Substitutions in a minibinder against proteasome subunit beta

The target is a eukaryotic proteasome subunit beta: MLRPGAHARDLSRAAGVHTGTTIMAVEFDGGVVVGSDSRVSAGQSVVNRVFDKLSPLNERIYCALSGSAADAQAVVDMAAYQLELHGLELEAPPLVLAAANLVKNITYKYREELLAHLIIAGWDQREGGQVYGTLGGMLTRQPLIISGSGSTYIYGYVDAAYKAGMSPEECRRFTTDAIALAISRDGASGGVVYLVTITAAGVDHRIVLGNELPKFYDE

The starting minibinder is: STEENHKIHRRRLKNFFKDDVPEDDTDKMLDRVLKAVADDGREQSFEELRFKLAVYFASYGAVLVFRSDGTVSFEDEDGNPLTGAEVWRRLQ

A model of the two together, with the target as the first chain:
């Protein structure tokens, strides 16, 4: 483990790189789909450095993370803890809006120190599937949010292909296609797409091949 | 531990196939799959194994779905459910 002393400059540069990050979330009637790219080393053996950019706040609420992985995960950890206490006090699952406000407040409070952009998406009994993003100290709710460096390559595609009223299967296909396109145009990453689908029934995980098969296996 | 994680994943997969594929055929397939995703003596987390299994099956057109109730299921690339027999045939 590297010590922060004499090598602090090198570690700070490495901690902030998210080349090829694409994240998105899409609302459907009854839930949300949240998706991200993955970065997988091609060639040599180090595949344990695959970063899971989809992180739970609770059993029905997820964040999609961009920016500094360490910063974003710290926000998620703080928000998840506070949300857990909130749920115990209520004796009921917390609202997605409550989770989104916690993330907003944490990211705004530490805005001078953090390099993190998060999408908050989930399901609650009051309003069903919901997708939120933060802008400064404000929360925005949208049926679809995309973010990350790869998002710049897919705005046209997303605008053309998005339709209100998609089924969860259509949302997953739409999300997969959008992220696979970003991966191919960004040029930086091998291609699997992480997907979660969040409904009243819970969270399902899928990993779908994008453009390029990761090299995890001996031949 | 890696061994415990392999056993959990194997059990969930075996439960999916049990009604559609004879036990001997299922065990042979899962031996191959779990060997293919096994690492070179390195510790593998539950999440790493989940990822590698999903990639393995996806290369045969079978999207592995990990459900919140602790079960697994498979879909084709269009989102249609696959039976255990259909997945097994794809790996042949």
């Amino acid at each position: 483990m590297l010590r922060p002393g004499a090598h602090a400059r090198d570690l700070s540069r490495a901690a902030g790189v998210h080349t090829g990050t694409t994240i998105m979330a899409v609302e459907f009637d009854g839930g949300v789909v949240v998706g991200s790219d993955s970065r997988v080393s091609a060639g040599q053996s180090v595949v344990n450095r695959v970063f899971d950019k989809l992180s739970p706040l609770n059993e029905r609420i997820y964040c999609a993370l961009s920016g500094s992985a360490a910063d974003a995960q710290a926000v998620v950890d703080m928000a998840a803890y506070q949300l857990e206490l909130h749920g115990l006090e209520l004796e009921a699952p917390p609202l997605v809006l409550a989770a989104a406000n916690l993330v907003k407040n944490i990211t705004y409070k530490y805005r001078e120190e953090l390099l993190a952009h998060l999408i908050i998406a989930g399901w609650d009994q009051r309003e069903g599937g919901q997708v939120y993003g933060t802008l400064g100290g404000m929360l925005t709710r949208q049926p679809l949010i995309i973010s990350g460096s790869g998002s710049t390559y897919i705005y046209g595609y997303v605008d053309a292909a998005y339709k209100a009223g998609m089924s969860p299967e259509e949302c997953r296909r739409f999300t997969t296609d959008a992220i696979a396109l970003a991966i191919s145009r960004d040029g930086a990453s091998g291609g699997v797409v992480y997907l979660v689908t969040i409904t009243a029934a819970g969270v399902d995980h899928r990993i779908v091949l994008g453009n390029e098969l990761p090299k995890f296996y001996d031949e | 531990s890696t061994e415990e994680n392999h056993k959990i994943h194997r059990r969930r997969l075996k439960n999916f196939f049990k009604d559609d594929v004879p036990e001997d055929d299922t065990d042979k397939m899962l031996d191959r799959v779990l060997k293919a995703v096994a690492d070179d003596g390195r510790e593998q987390s539950f999440e790493e194994l989940r990822f590698k299994l999903a990639v393995y099956f996806a290369s045969y057109g079978a999207v592995l779905v990990f459900r919140s109730d602790g079960t697994v299921s498979f879909e084709d690339e269009d989102g249609n459910p696959l039976t255990g027999a259909e997945v097994w045939r794809r790996l042949q």

Every structure and every change in binding we discuss comes from computation, and none has been measured.

Round 1. We begin with two binder substitutions, alanine 54 to tryptophan and valine 65 to arginine. Ala54, in the third helix, rests on the target's Ile207, and Val65, in the first strand, lies against the target's Asp204 and Arg206. With the pair in place, predicted binding drops sharply. The variant has no reliable placement on the target, and we cannot separate the two effects, so the starting design remains the parent sequence.

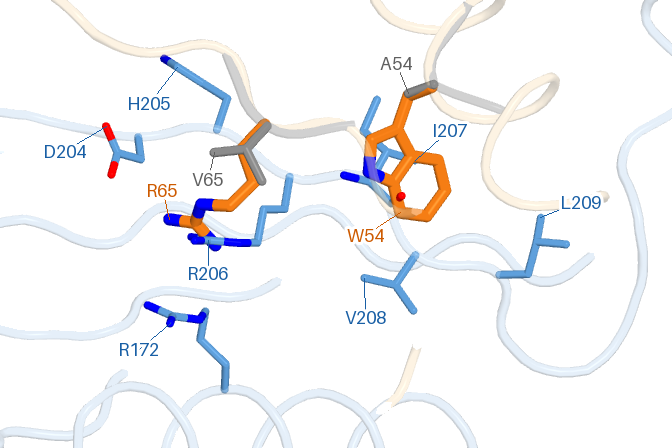
Alanine 54 to tryptophan and valine 65 to arginine are overlaid on the earlier pose near target Asp204, Arg206 and Ile207, with old side chains gray, new ones orange and target residues blue. Only one of the repeated predictions is pictured each time, with dashes for its possible hydrogen bonds; the text counts only contacts that most of the models share.

Round 2. Next is phenylalanine 66 to asparagine, in the first strand, where the binder makes a backbone-to-backbone hydrogen bond with the target's His205. It would seem that this leaves predicted affinity far lower, and we set it aside. No convincing complex emerges. Asparagine has the same backbone groups, but it is a poor strand former and may fail to hold them in position.

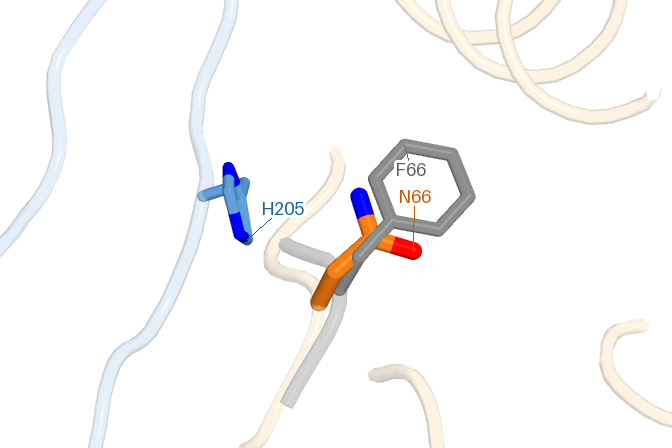
Phenylalanine 66 to asparagine is overlaid on the earlier pose beside target His205.

Round 3. Leucine 49 to valine changes a third-helix residue that has no consistent contact with the target. The substitution spares modelled affinity. Val49 makes no lasting contact either, which probably explains the tolerance, although the binder's Phe66 now leans on target His205. The parent sequence keeps its leucine.

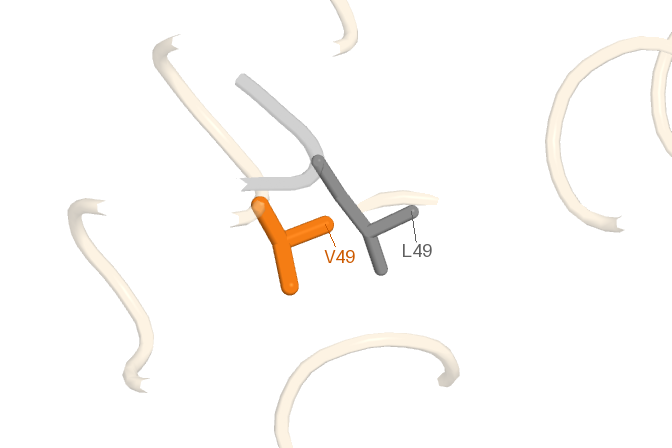
Leucine 49 to valine is shown with no target residue near enough to draw.

Round 4. Now we pair alanine 36 to leucine with valine 65 to tyrosine. The binder's Ala36, in the second helix, has no regular partner on the target, while Val65 touches target Asp204 and Arg206. Binding falls steeply, according to the model, and neither substitution is kept. No dependable pose is found. Both variants with a larger residue at 65 have fared badly, which suggests crowding, but each carries a second change that could be responsible.

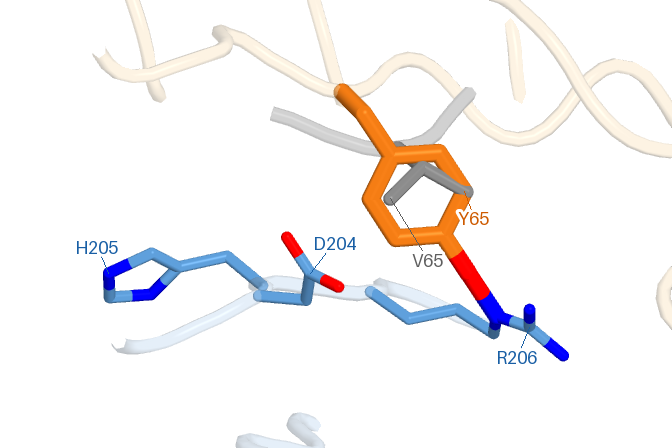
Valine 65 to tyrosine appears with target Asp204, His205 and Arg206.

Round 5. Glutamate 75 to aspartate shortens a side chain in the binder's second strand that forms a salt bridge with target Arg206. This appears to leave computed affinity much lower, so glutamate stays. The binder cannot be positioned with confidence. Since the charge is unchanged, reach is a likely issue: aspartate is one methylene shorter and may not meet the arginine.

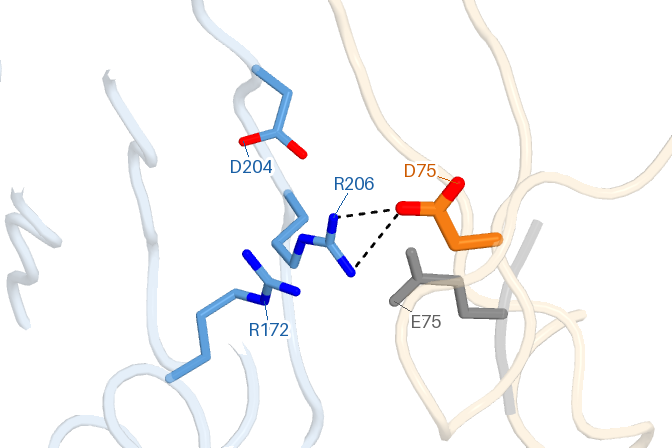
Glutamate 75 to aspartate appears with target Arg172, Asp204 and Arg206.

Round 6. At the same salt bridge to target Arg206, we try glutamate 75 to methionine. The substitution severely compromises predicted affinity and is dropped. There is no trustworthy complex to inspect, but methionine offers similar length without the charge, so we can infer that this position needs both.

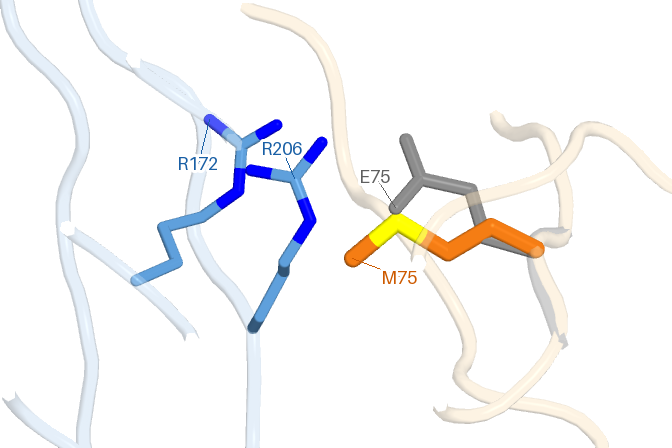
Glutamate 75 to methionine is overlaid on the earlier pose near target Arg172 and Arg206.

Round 7. Arginine 50 to glutamine alters a third-helix residue that lies against the target's His205. Modelled binding drops a long way, and the parent sequence stands. The variant finds no clear docking position. Perhaps the shorter glutamine cannot cover the histidine ring as arginine does, though the lost charge could also matter.

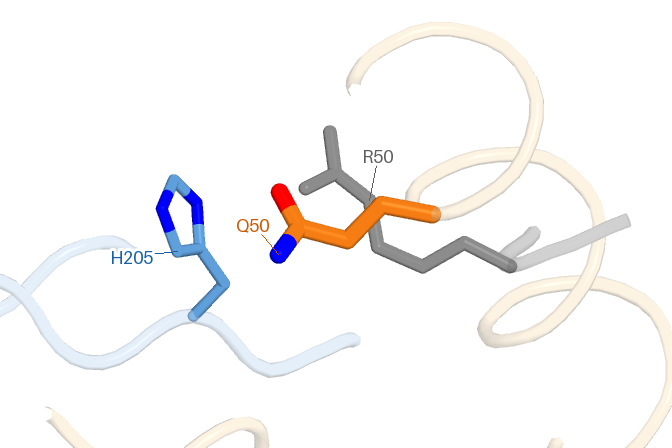
Arginine 50 to glutamine is shown beside target His205.

Round 8. Further along that helix comes alanine 58 to valine, where the alanine touches target Leu209. It would seem that this leaves predicted affinity far higher, and the variant becomes the parent sequence. Val58 meets the same leucine, and its extra methyl groups plausibly fill that hydrophobic spot more snugly. Elsewhere, binder Phe51 picks up target Val40, and binder Ser68 moves a hydrogen bond from the backbone of target Ala201 to that of Val203. Binder Arg67 loses its salt bridge to target Asp204, but also its close approach to the positive Arg206.

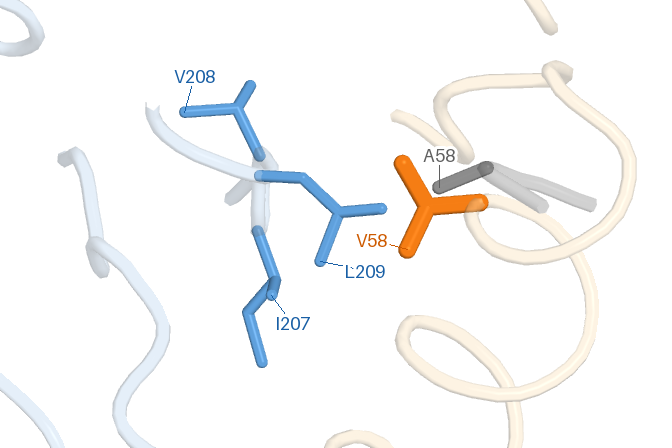
Alanine 58 to valine appears with target Ile207, Val208 and Leu209.

Round 9. We return to the binder's partner for target Arg206 with glutamate 75 to tryptophan. The substitution costs a great deal of computed affinity and is not retained. No credible bound arrangement results. An aromatic ring can stack against arginine, but here that seems no replacement for a well-placed negative charge.

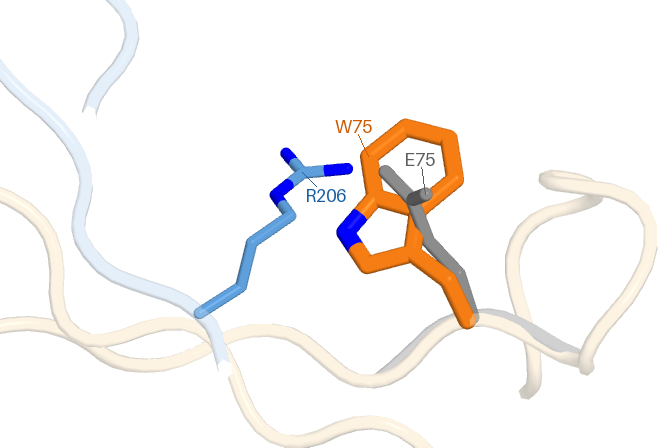
Glutamate 75 to tryptophan is overlaid on the earlier pose beside target Arg206.

Round 10. Alanine 54 to valine enlarges the binder residue resting on target Ile207. Binding plunges, per the model, so the parent sequence is unchanged. The pose is too uncertain to read. Valine branches right beside the backbone, and this part of the helix may lack the room that position 58 has.

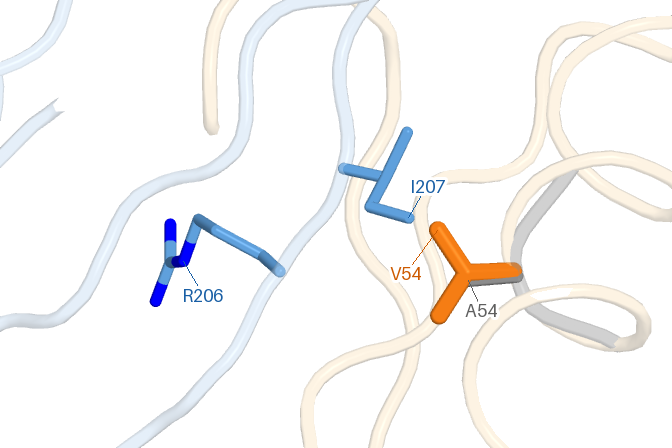
Alanine 54 to valine is overlaid on the earlier pose near target Arg206 and Ile207.

Round 11. At the same contact with target Ile207, we take alanine 54 to methionine. This appears to leave predicted affinity higher, and Met54 joins Val58 in the parent sequence. The methionine spreads across target Tyr194, His205, Arg206 and Ile207, probably because a flexible, unbranched chain can thread out of a tight space. The binder also shifts: its Phe51 exchanges target Val40 and Val192 for Asp52 and Tyr194, and its Val55 eases away from target Ile207.

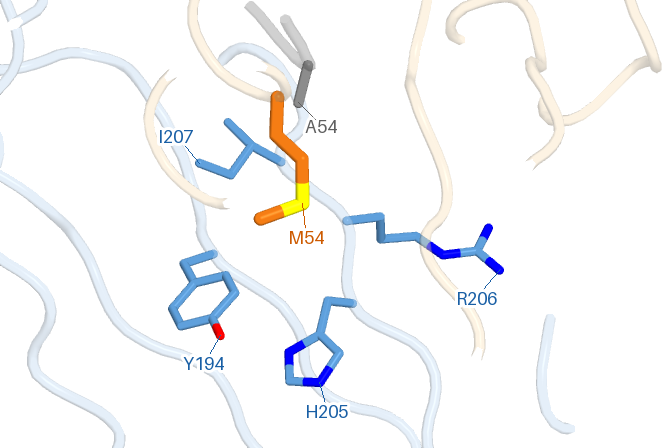
Alanine 54 to methionine appears with target Tyr194, His205, Arg206 and Ile207.

Round 12. Serine 68 to glutamine changes a binder loop residue that sits against target Val203 and hydrogen bonds to its backbone. The substitution has little effect on modelled affinity, and serine stays. Gln68 hydrogen bonds to target Thr199 and the backbone of Gly202, and touches the stretch from Ala201 to Asp204. However, the bonds to Val203 go, as does binder Val65's contact with target Asp204, so gains and losses may cancel.

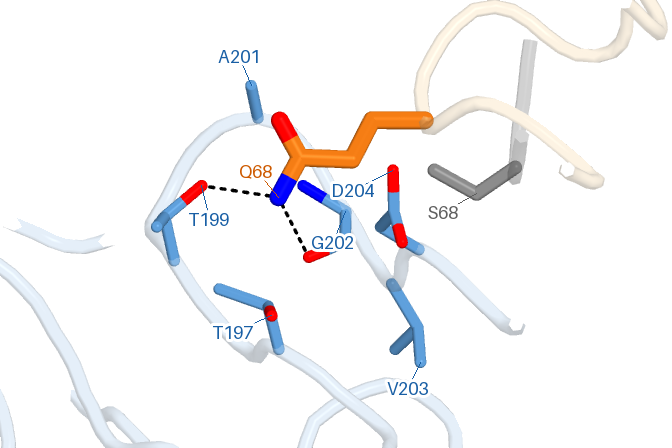
Serine 68 to glutamine is shown near target Thr199, Gly202 and Val203, with the old binder overlaid on the new pose.

Round 13. Next door, in the first strand, we try arginine 67 to tyrosine. In the current parent sequence, Arg67 sits near the like charge of target Arg206. Predicted binding holds steady, and the substitution is not carried forward. Tyr67 removes that pairing and rests on target Asp204, while binder Ser68 loses some contact with target Val203. The repulsion was perhaps a small burden to begin with.

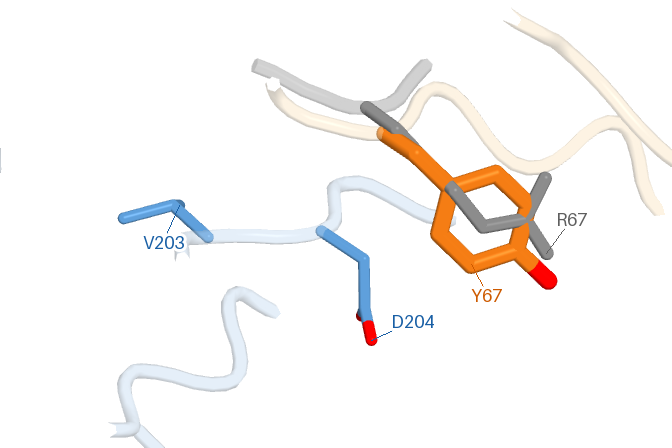
Arginine 67 to tyrosine appears with target Val203 and Asp204.

Round 14. Valine 55 to leucine lengthens a third-helix side chain that only grazes target Val50 and Ile207. It would seem that computed affinity stays about where it was, so we keep valine. Leu55 does settle against target Val192 and Ile207, and the contacts do not explain why this brings no benefit.

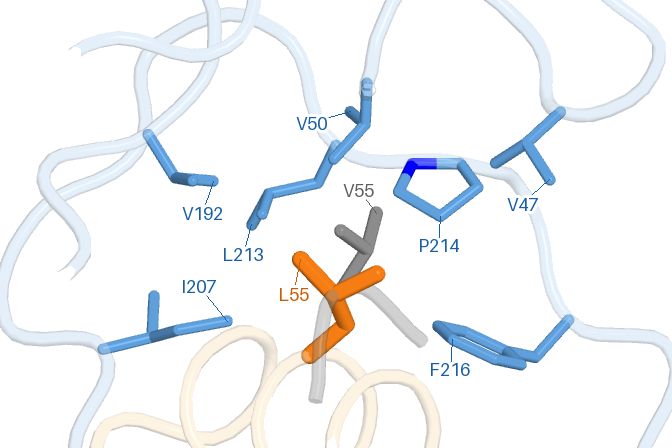
Valine 55 to leucine is shown among target residues including Val47, Val50, Val192 and Ile207.

Round 15. Now comes phenylalanine 66 to threonine. The binder's Phe66 both leans on target His205 and pairs with its backbone. The substitution spares predicted affinity, leaving the parent sequence as it is. Thr66 keeps the hydrogen bond and gives up the packing, while binder Val55 closes on target Ile207. Threonine suits strands much better than asparagine does, so backbone shape may matter more here than the ring, although the two were tried in different parent sequences.

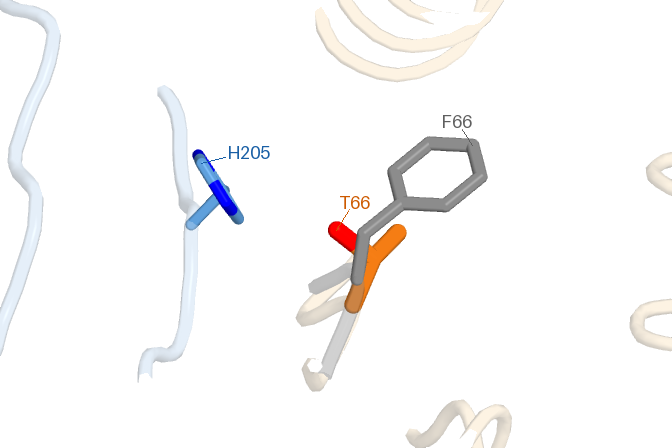
Phenylalanine 66 to threonine is shown beside target His205.

Round 16. Methionine 54 to histidine replaces the binder side chain spanning target Tyr194, His205, Arg206 and Ile207. Binding drops heavily in the prediction, and methionine stays. We get no reliable view of the new contacts. A rigid, polar ring presumably cannot follow methionine's path across this partly hydrophobic surface.

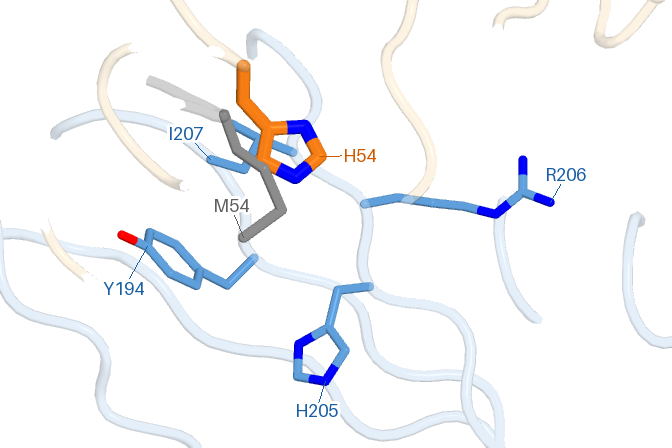
Methionine 54 to histidine appears with target Tyr194, His205, Arg206 and Ile207.

Round 17. Two binder loop substitutions come together, glutamate 77 to glutamine and glycine 79 to glutamate. Glu77 just brushes target Leu209, and Gly79 has no stable contact. The pair appears to leave modelled affinity higher, and both enter the parent sequence. Gln77 lies against target Val208 and Leu209, hydrogen bonds to the backbone of Leu209, and uses its own backbone to bond with target Arg173. Glu79 forms a salt bridge with target Arg172, and binder Asp78 regains one with Arg173. Meanwhile, binder Ser68 trades its hydrogen bonds with target Val203 for one with Asp204. An acidic loop facing two arginines is a plausible explanation, but neither substitution can take the credit alone.

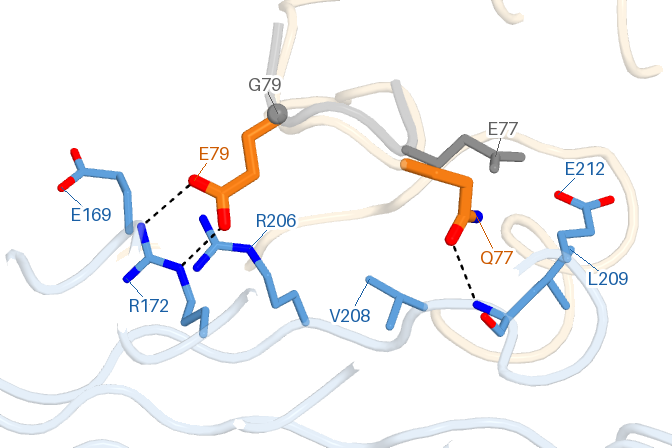
Glutamate 77 to glutamine and glycine 79 to glutamate appear near target Arg172, Val208 and Leu209.

Round 18. We combine phenylalanine 51 to methionine with valine 63 to methionine. In the third helix, binder Phe51 touches the target's Val50, Phe51, Asp52, Tyr194 and Ile207; in the first strand, Val63 touches target Val208. The pair compromises predicted affinity and is not kept. Met51 loses the target's Phe51 but holds the other partners, while Met63 only skims target Ile207. Binder Val58 and Gln77 also lose target Val208. Either the missing aromatic contact or the looser fit around Val208 could be the cause.

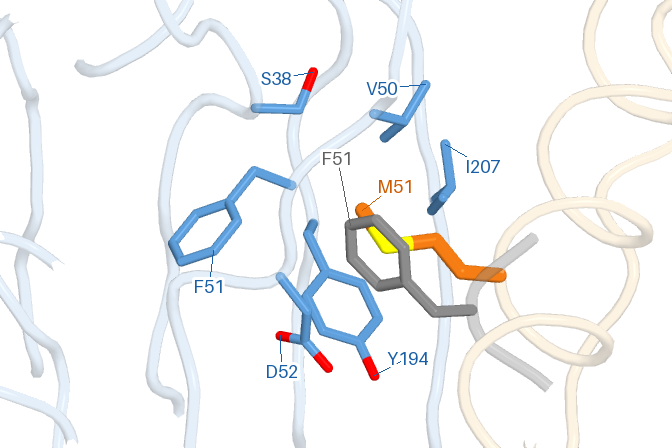
Phenylalanine 51 to methionine appears with target Val50, Phe51, Asp52, Tyr194 and Ile207.

The best design overall comes from round 17. It carries Met54, Val58, Gln77 and Glu79, and it is predicted to bind far better than the starting design.

Its sequence is: STEENHKIHRRRLKNFFKDDVPEDDTDKMLDRVLKAVADDGREQSFEELRFKLMVYFVSYGAVLVFRSDGTVSFEDQDENPLTGAEVWRRLQ

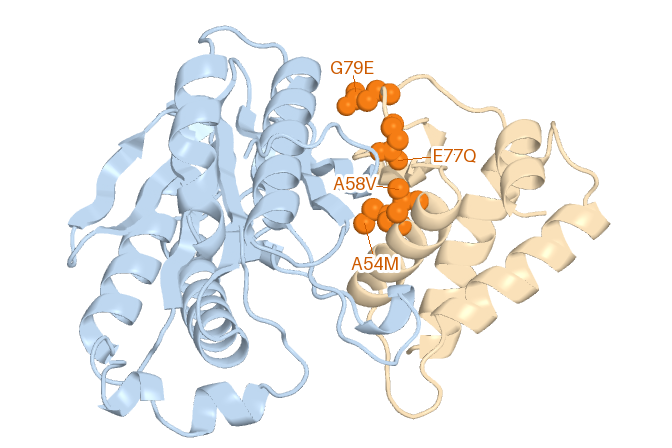
The whole final complex is shown with the target pale blue, the binder pale orange and the side chains that differ from the start as orange spheres.

So what does this target want from a binder? The predictions favor hydrophobic cover for its strand from His205 to Leu209, supplied largely by the binder's third helix. That means valine at 58 and a flexible methionine at 54, with Arg50 against target His205. Binder Phe51 and Val63 are best retained, although they were only changed together. Alongside, a strand-friendly residue at binder position 66, phenylalanine or threonine, maintains the backbone pairing with target His205.

Around that core, the predictions favor acidic binder residues facing the target's arginines: Glu75 for Arg206, and a loop of Gln77, Asp78 and Glu79 for Arg172 and Arg173. They argue against shortening or neutralizing Glu75, and against valine or histidine at 54, glutamine at 50 and asparagine at 66. Tryptophan at 54 and large residues at 65 are suspect, though seen only in pairs. The substitutions tried at binder positions 55, 67 and 68 make new contacts without improving predicted binding, so an added contact is not enough reason to keep a change.